# Side-chain requirements of a nanobody designed against a Listeria metallo-endopeptidase

The site on the ImmA/IrrE family metallo-endopeptidase of Listeria monocytogenes posed a problem of mixed chemistry. Its helices and loops placed glutamates, basic residues and a histidine among aliphatic and aromatic side chains, so a binder had to cover nonpolar surface while accommodating the polar groups beside it. All structures and binding effects described here were computed from modelled interfaces, and none was measured.

Target sequence: MEMSEYIQQQIKKLVNIHETRNPFIIAKEKRILVLKEDLGEVYGYYNRVNRIKMIHLNNRFPEERQLFTCAHELCHALIHHDENTPQLSKQTIVSEWKVEKEANYFATQLLIDESHLEHYIDTIDKIISFYGLPEEMKKYL

Starting binder, a 115-residue nanobody (VHH): EVQLVESGGGLVQAGESLRLSCAASGSLSLIQAMGWYRQPPGKQREGVAAITSDGDTNYAESVKGRFAISKANAKNTVYLQMNSLRPEDTAVYYCKVDLRFDSYWGQGTQVTVSS

Residues were numbered sequentially along each chain, without an antibody scheme. Each variant was made by mutating the parent, the best binder up to that point.

## 1. Ser29, Thr52 and Asp56

With serine 29 changed to glycine, threonine 52 to tyrosine and aspartate 56 to glutamate, predicted binding weakened greatly. In CDR1, Gly29 lacked the hydroxyl that had hydrogen-bonded to target Glu63. In CDR2, Tyr52 gained hydrogen bonds to target His119 but left Phe130, while Glu56, like the aspartate, only grazed target Lys126. Binder Leu30, Ala33 and Asp54 also lost contacts, suggesting a wider disturbance that outweighed the new bonds.

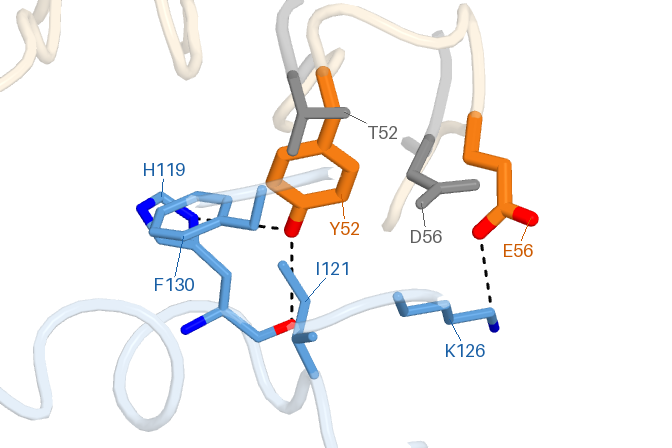
Threonine 52 to tyrosine and aspartate 56 to glutamate, with old side chains in gray, new ones in orange, and target His119, Ile121, Lys126 and Phe130 in blue. Throughout, dashed lines are the polar contacts of just the one model drawn; the text goes by what most predictions agree on, which may be fewer bonds.

## 2. Asp54

When aspartate 54 was mutated to arginine, the modelled complex was tighter. The aspartate had hydrogen-bonded to target Ser129. Arginine kept that bond, packed against the serine, bonded to its backbone and formed a salt bridge with target Glu64. A long, positive side chain probably suited this acidic neighbour better than a carboxylate did. This variant became the parent.

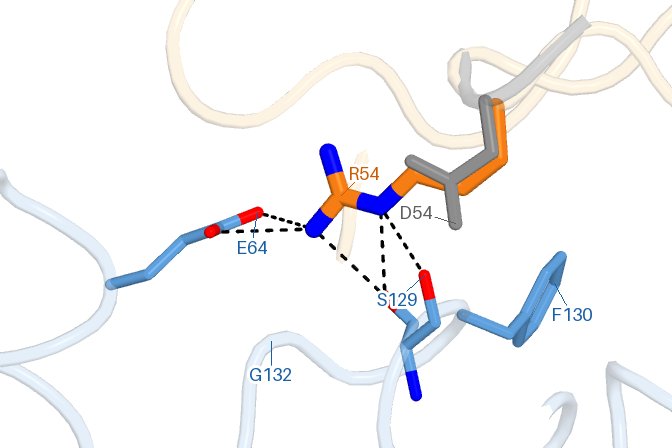
Aspartate 54 to arginine, beside target Glu64, Ser129 and Phe130.

## 3. Ala50 and Asp102

Following mutation of alanine 50 to serine and aspartate 102 to serine, the complex showed improved predicted binding. In CDR2, Ala50 had only brushed target His119, whereas serine hydrogen-bonded to it with little added bulk. Binder Thr52 and Asn58 gained packing against target Ile121 and His119, respectively. Position 102, in CDR3, made no stable contact before or after, so the new bond was the more visible explanation, although neither mutation was isolated. Both were carried forward.

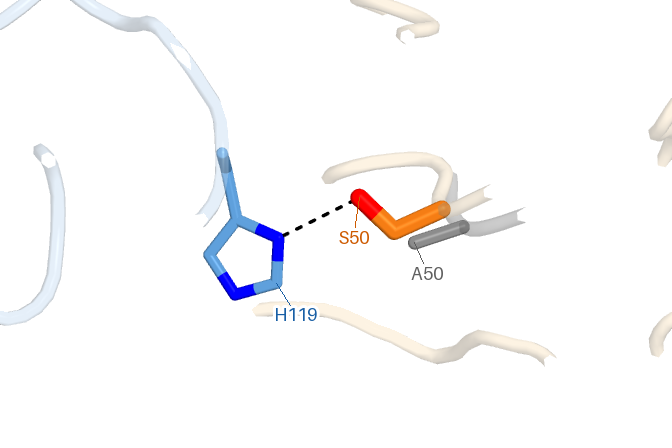
Alanine 50 to serine, beside target His119.

## 4. Ser29 and Ser50

Changing serine 29 to alanine and serine 50 to tyrosine was expected to make binding much weaker. Ala29 could not hydrogen-bond to target Glu63, and Tyr50 lay against target His119 without the serine's bond. Binder Thr52 and Asp56 also left target Ile121, and binder Arg54 lost its bond to the backbone of target Ser129. The large ring may have displaced CDR2.

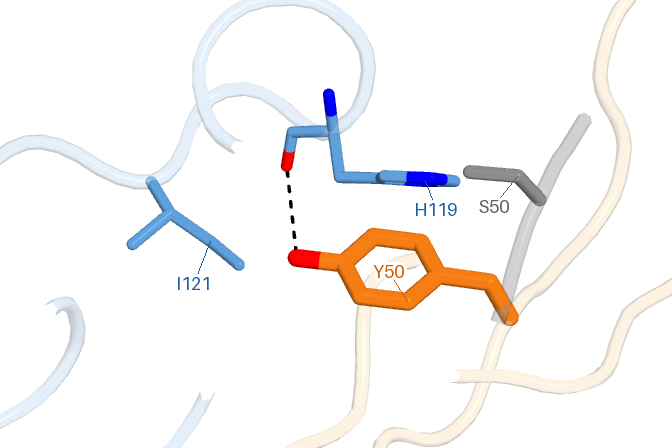
Serine 50 to tyrosine, with target His119 and Ile121.

## 5. Arg100

With arginine 100 changed to leucine, computed binding fell sharply. This CDR3 arginine had rested against target Leu67, Leu111 and Tyr131 and hydrogen-bonded to the backbones of the latter two. Leucine retained packing with Leu67 and Tyr131 but offered no polar tip, and new contacts from binder Phe101 to target Pro23 and Leu111 did not compensate. Despite its nonpolar lining, the pocket appeared to favor a hydrogen-bond donor.

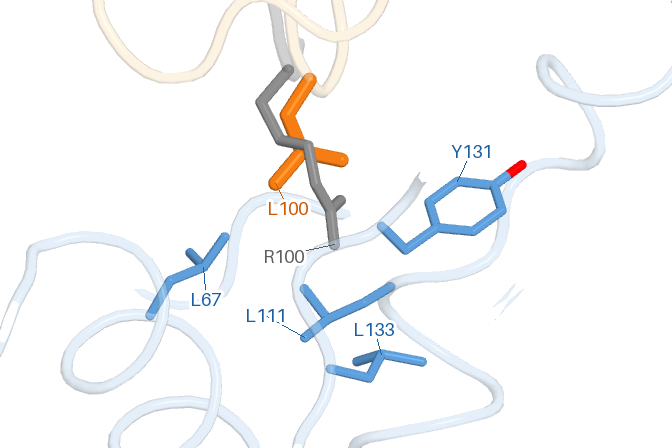
Arginine 100 to leucine, among target Leu67, Leu111 and Tyr131.

## 6. Arg54

When arginine 54 was mutated to tryptophan, the modelled complex was much weaker. The indole lay against target Ile121, Ser129 and Phe130, but the salt bridge to Glu64 and the hydrogen bonds to Ser129 disappeared. Binder Thr52 and Asp56 lost packing as well. Aromatic surface seemed a poor exchange for the charge pair and may have crowded the loop.

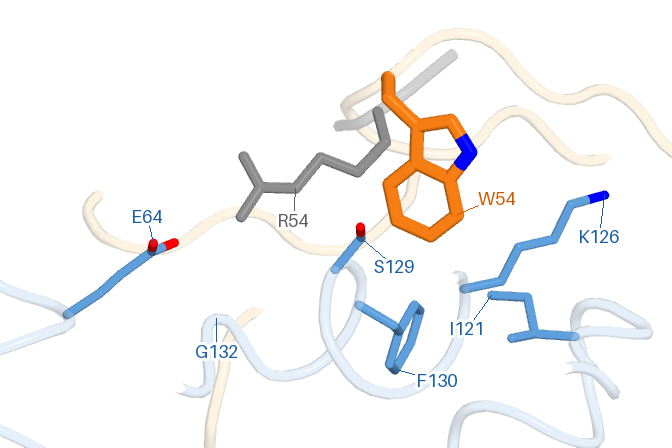
Arginine 54 to tryptophan, with target Glu64, Ile121, Ser129 and Phe130.

## 7. Ser29

Following mutation of serine 29 to glutamine, predicted binding was essentially unchanged. The hydrogen bond to target Glu63 gave way to packing against the same residue. That bond therefore appeared dispensable, at least when another contact replaced it. The parent kept its serine.

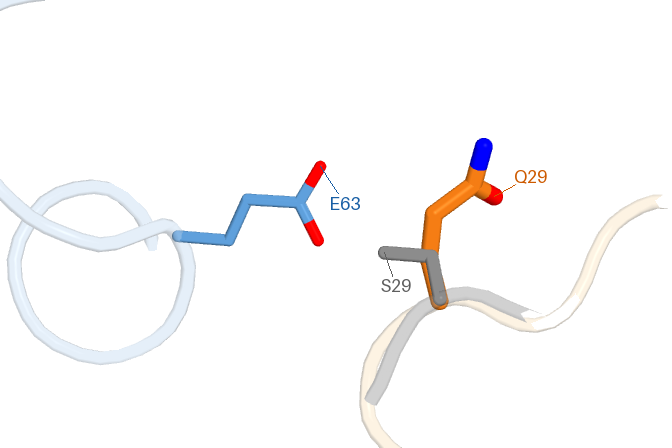
Serine 29 to glutamine, beside target Glu63.

## 8. Asp56, Lys96 and Asp98

Changing aspartate 56 to isoleucine, lysine 96 to asparagine and aspartate 98 to asparagine was expected to weaken binding substantially. In the parent, Asp56 formed a salt bridge with target Lys126, and Lys96 in CDR3 formed one with target Glu118. Both were lost, and binder Tyr37 shifted its hydrogen bond from the side chain of Glu118 to its backbone. Asn98 still bonded to target His119 and removed a negative charge near Glu118, but any relief was apparently outweighed.

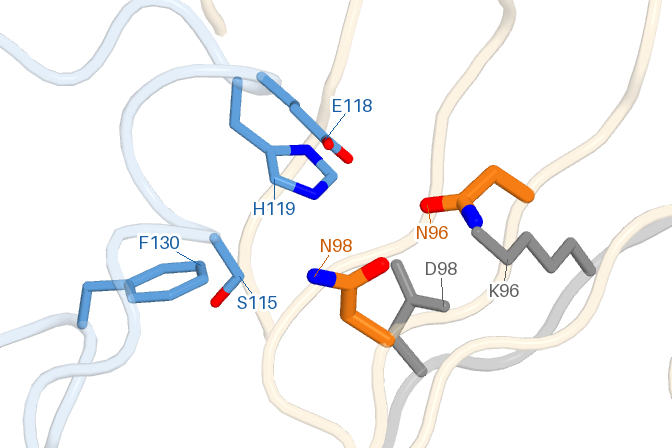
Aspartate 98 to asparagine and lysine 96 to asparagine, near target Glu118 and His119.

## 9. Ser29, Ser50 and Phe101

With serine 29 changed to lysine, serine 50 to proline and phenylalanine 101 to methionine, predicted binding deteriorated severely. The binder could not be placed reliably, leaving its contacts unknown. The mutations removed the hydroxyls that had bonded to target Glu63 and His119, and the CDR3 ring that had covered target Arg21, Asn22 and Leu67. Proline might also have distorted the binder's backbone.

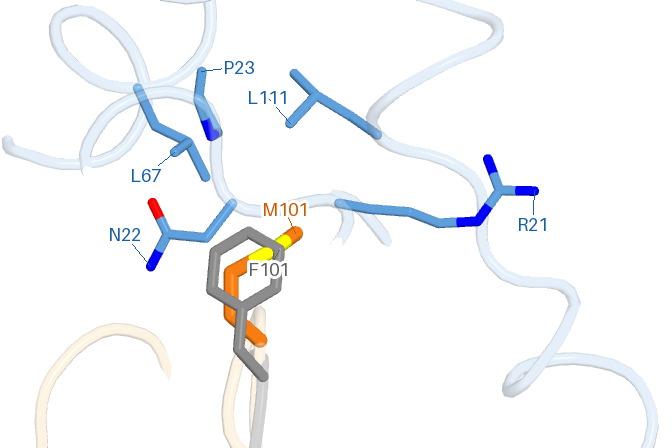
Phenylalanine 101 to methionine, with target Arg21, Asn22 and Leu67.

## 10. Arg54 and Asp98

When arginine 54 was mutated to glycine and aspartate 98 to serine, the computed complex was weaker. Gly54 had no side chain to reach target Glu64 or Ser129. Ser98 removed the like charge near target Glu118 but gave up the hydrogen bond to His119, against which binder Asn58 also ceased to pack. The loss of polar contacts in both loops plausibly explained the decline.

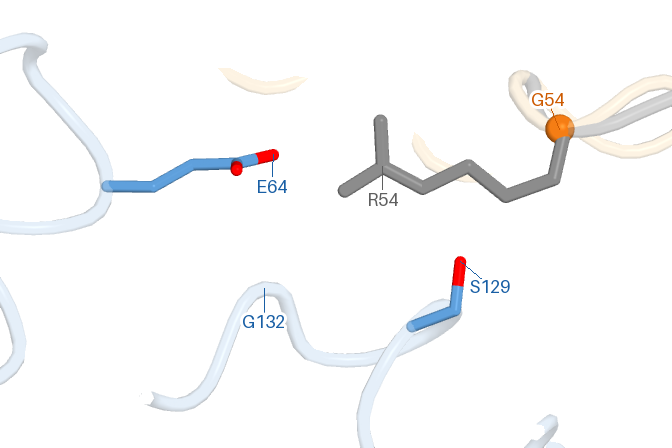
Arginine 54 to glycine, with target Glu64, Ser129 and Gly132.

## 11. Arg54, Asp56 and Arg100

Following mutation of arginine 54 to tyrosine, aspartate 56 to leucine and arginine 100 to aspartate, the complex showed greatly impaired predicted binding. No dependable binding geometry emerged, so only a chemical inference was possible. The charged partners of target Glu64 and Lys126 were gone, and a carboxylate at binder position 100 could not donate hydrogen bonds to the target backbone.

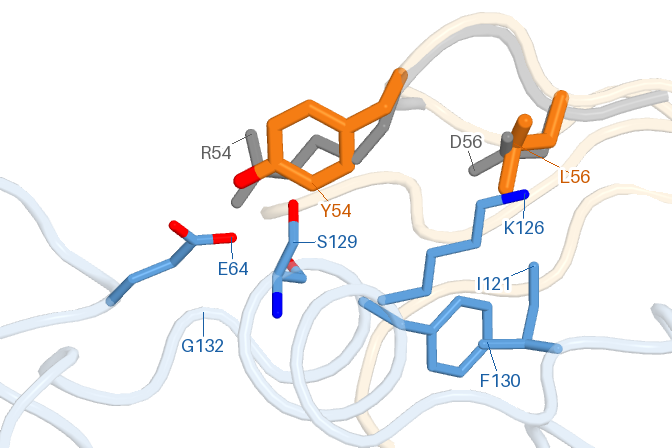
Arginine 54 to tyrosine and aspartate 56 to leucine, superimposed on the parent's pose near target Glu64, Lys126 and Ser129.

## 12. Asp56 and Arg100

Changing aspartate 56 to phenylalanine and arginine 100 to histidine was expected to make binding far weaker. Phe56 still lay against target Lys126 but lost the salt bridge and the contact with Ile121. His100 preserved packing with target Leu67, Leu111 and Tyr131 but made no backbone hydrogen bonds, perhaps for lack of reach. Packing alone again seemed insufficient.

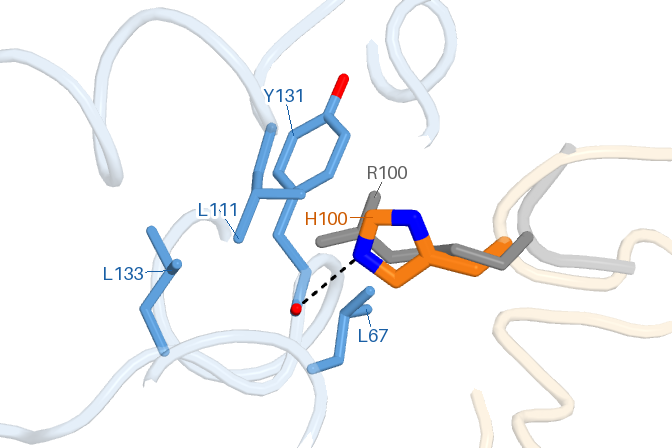
Arginine 100 to histidine, among target Leu67, Leu111 and Tyr131.

## 13. Ser29 and Ala33

With serine 29 changed to phenylalanine and alanine 33 to tyrosine, predicted binding dropped steeply. The binder's placement was too uncertain for contacts to explain the result. In the parent, Ser29 bonded to target Glu63 and the methyl group of Ala33 sat against target His119. CDR1 may have lacked room for one or both rings.

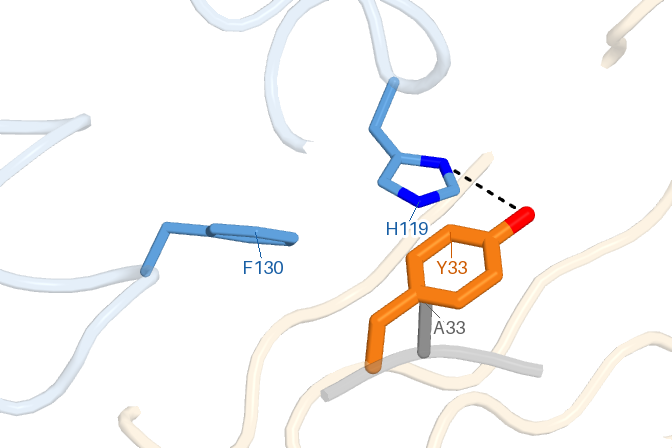
Alanine 33 to tyrosine, with target His119 and Phe130.

## 14. Arg54 and Arg100

When arginine 54 and arginine 100 were each mutated to tyrosine, the modelled complex was weaker. Tyr54 retained only packing against target Ser129. Tyr100 contacted target Glu64, Leu67 and Tyr131 and hydrogen-bonded to the backbones of Tyr131 and Gly132. Those bonds may explain why the decline was milder than with leucine at position 100, although target Glu64 was left without its salt bridge.

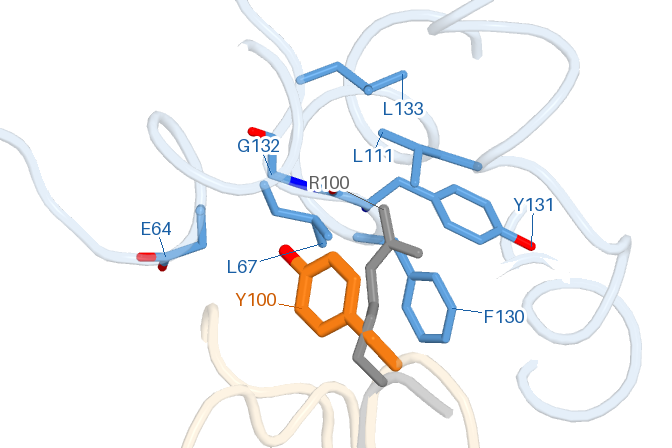
Arginine 100 to tyrosine, with target Glu64, Leu67, Tyr131 and Gly132.

## 15. Leu30, Asp56 and Arg100

Following mutation of leucine 30 to asparagine, aspartate 56 to glutamine and arginine 100 to methionine, computed binding was severely impaired. Asn30 in CDR1 scarcely reached target Glu63 and Glu64, against which leucine had packed. Neutral Gln56 lost the salt bridge to target Lys126, and Met100 contacted target Leu67 and Tyr131 without bonding to the backbone. Every CDR lost interactions, so no single mutation could be blamed.

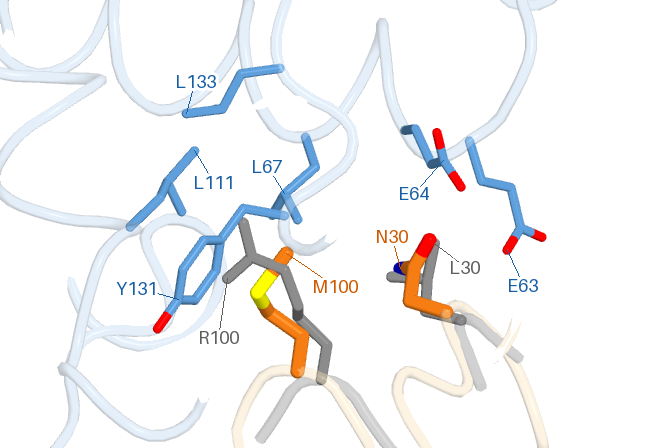
Arginine 100 to methionine and leucine 30 to asparagine, with target Glu63, Glu64, Leu67 and Tyr131.

## 16. Ser53, Arg54 and Arg100

Changing serine 53 to lysine, arginine 54 to alanine and arginine 100 to glutamine was expected to make binding tighter. Ser53 had made no stable contact, but lysine formed a salt bridge with target Glu64, taking over that role as Ala54 merely grazed target Ser129. Gln100 lost the contacts with target Tyr131 yet still packed against Leu67 and bonded to the backbone of Leu111. Binder Ser29 and Leu30 gained packing against target Glu63 and Leu67, respectively.

The positive charge in CDR2 could apparently be supplied from either position, and a neutral donor could serve at position 100, although the individual contributions were not separated. All three mutations were carried forward.

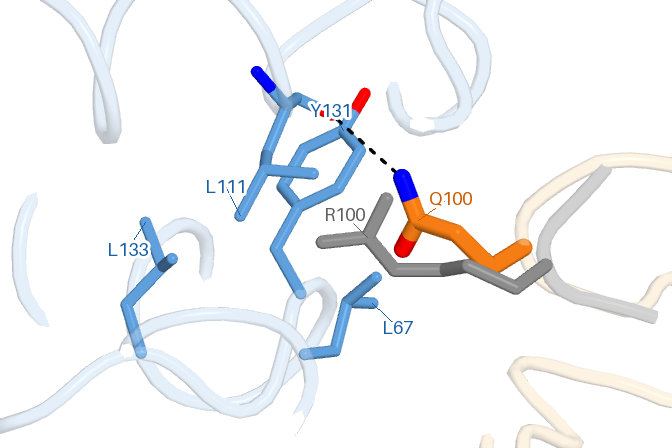
Arginine 100 to glutamine, among target Leu67, Leu111 and Tyr131.

## 17. Leu30, Gln100 and Phe101

With leucine 30 changed to aspartate, glutamine 100 to glycine and phenylalanine 101 to isoleucine, predicted binding weakened greatly. No reliable arrangement of the complex was obtained. All three original side chains had contacted target Leu67, so that nonpolar cluster was probably disrupted. Glycine also removed the donor to target Leu111, and aspartate may have been repelled by target Glu63 and Glu64.

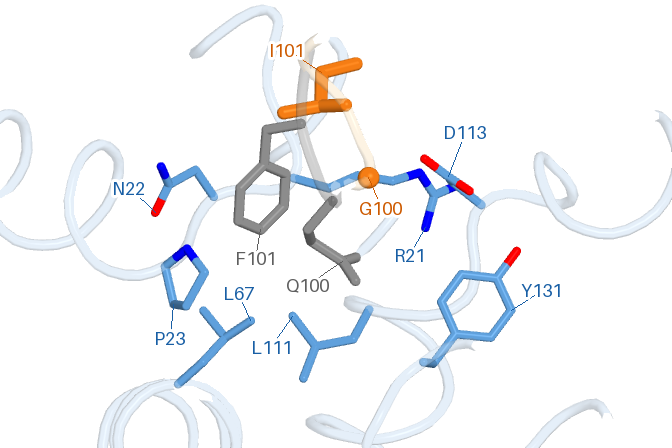
Phenylalanine 101 to isoleucine and glutamine 100 to glycine, superimposed on the parent's pose near target Arg21, Asn22, Leu67 and Leu111.

## The resulting design and the target's preferences

Variant 16 was the best overall, with predicted binding far better than that of the starting nanobody. Its net mutations were alanine 50 to serine, serine 53 to lysine, aspartate 54 to alanine, arginine 100 to glutamine and aspartate 102 to serine.

Final sequence: EVQLVESGGGLVQAGESLRLSCAASGSLSLIQAMGWYRQPPGKQREGVASITKAGDTNYAESVKGRFAISKANAKNTVYLQMNSLRPEDTAVYYCKVDLQFSSYWGQGTQVTVSS

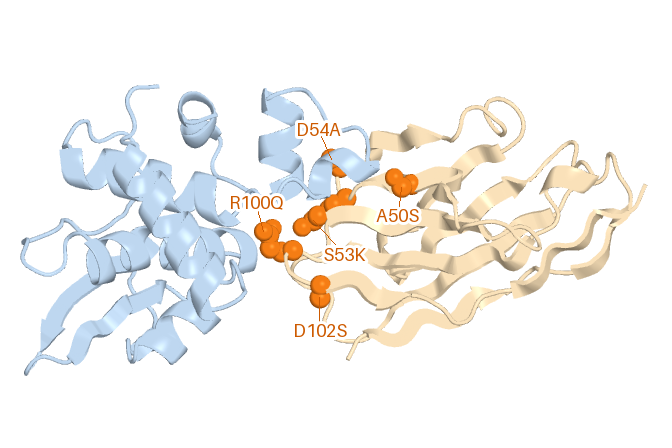
The final complex, with the target in pale blue, the binder in pale orange and the side chains that differ from the start as orange spheres.

The predictions favored a binder that paired the target's charges, with a long, positive side chain at position 53 or 54 for target Glu64, Asp56 for target Lys126, and Lys96, assisted by framework Tyr37, for target Glu118. Around target His119 they favored compact binder residues, with Ala33 providing packing and Ser50, Asn58 and Asp98 providing hydrogen bonds. Binder position 100 was best served by a flexible donor, arginine or glutamine, that lay against target Leu67 and reached the backbone of Leu111. Binder Leu30 and Phe101 completed the nonpolar cover of Leu67, while binder Thr52 rested against target Ile121 and Phe130.

The predictions disfavored a purely nonpolar side chain at position 100, an aromatic ring at 54, and the removal of a salt bridge without a replacement. Rings at positions 33, 50 and 52 also accompanied large predicted losses, although these, like many of the preferences above, were inferred only from combined mutations.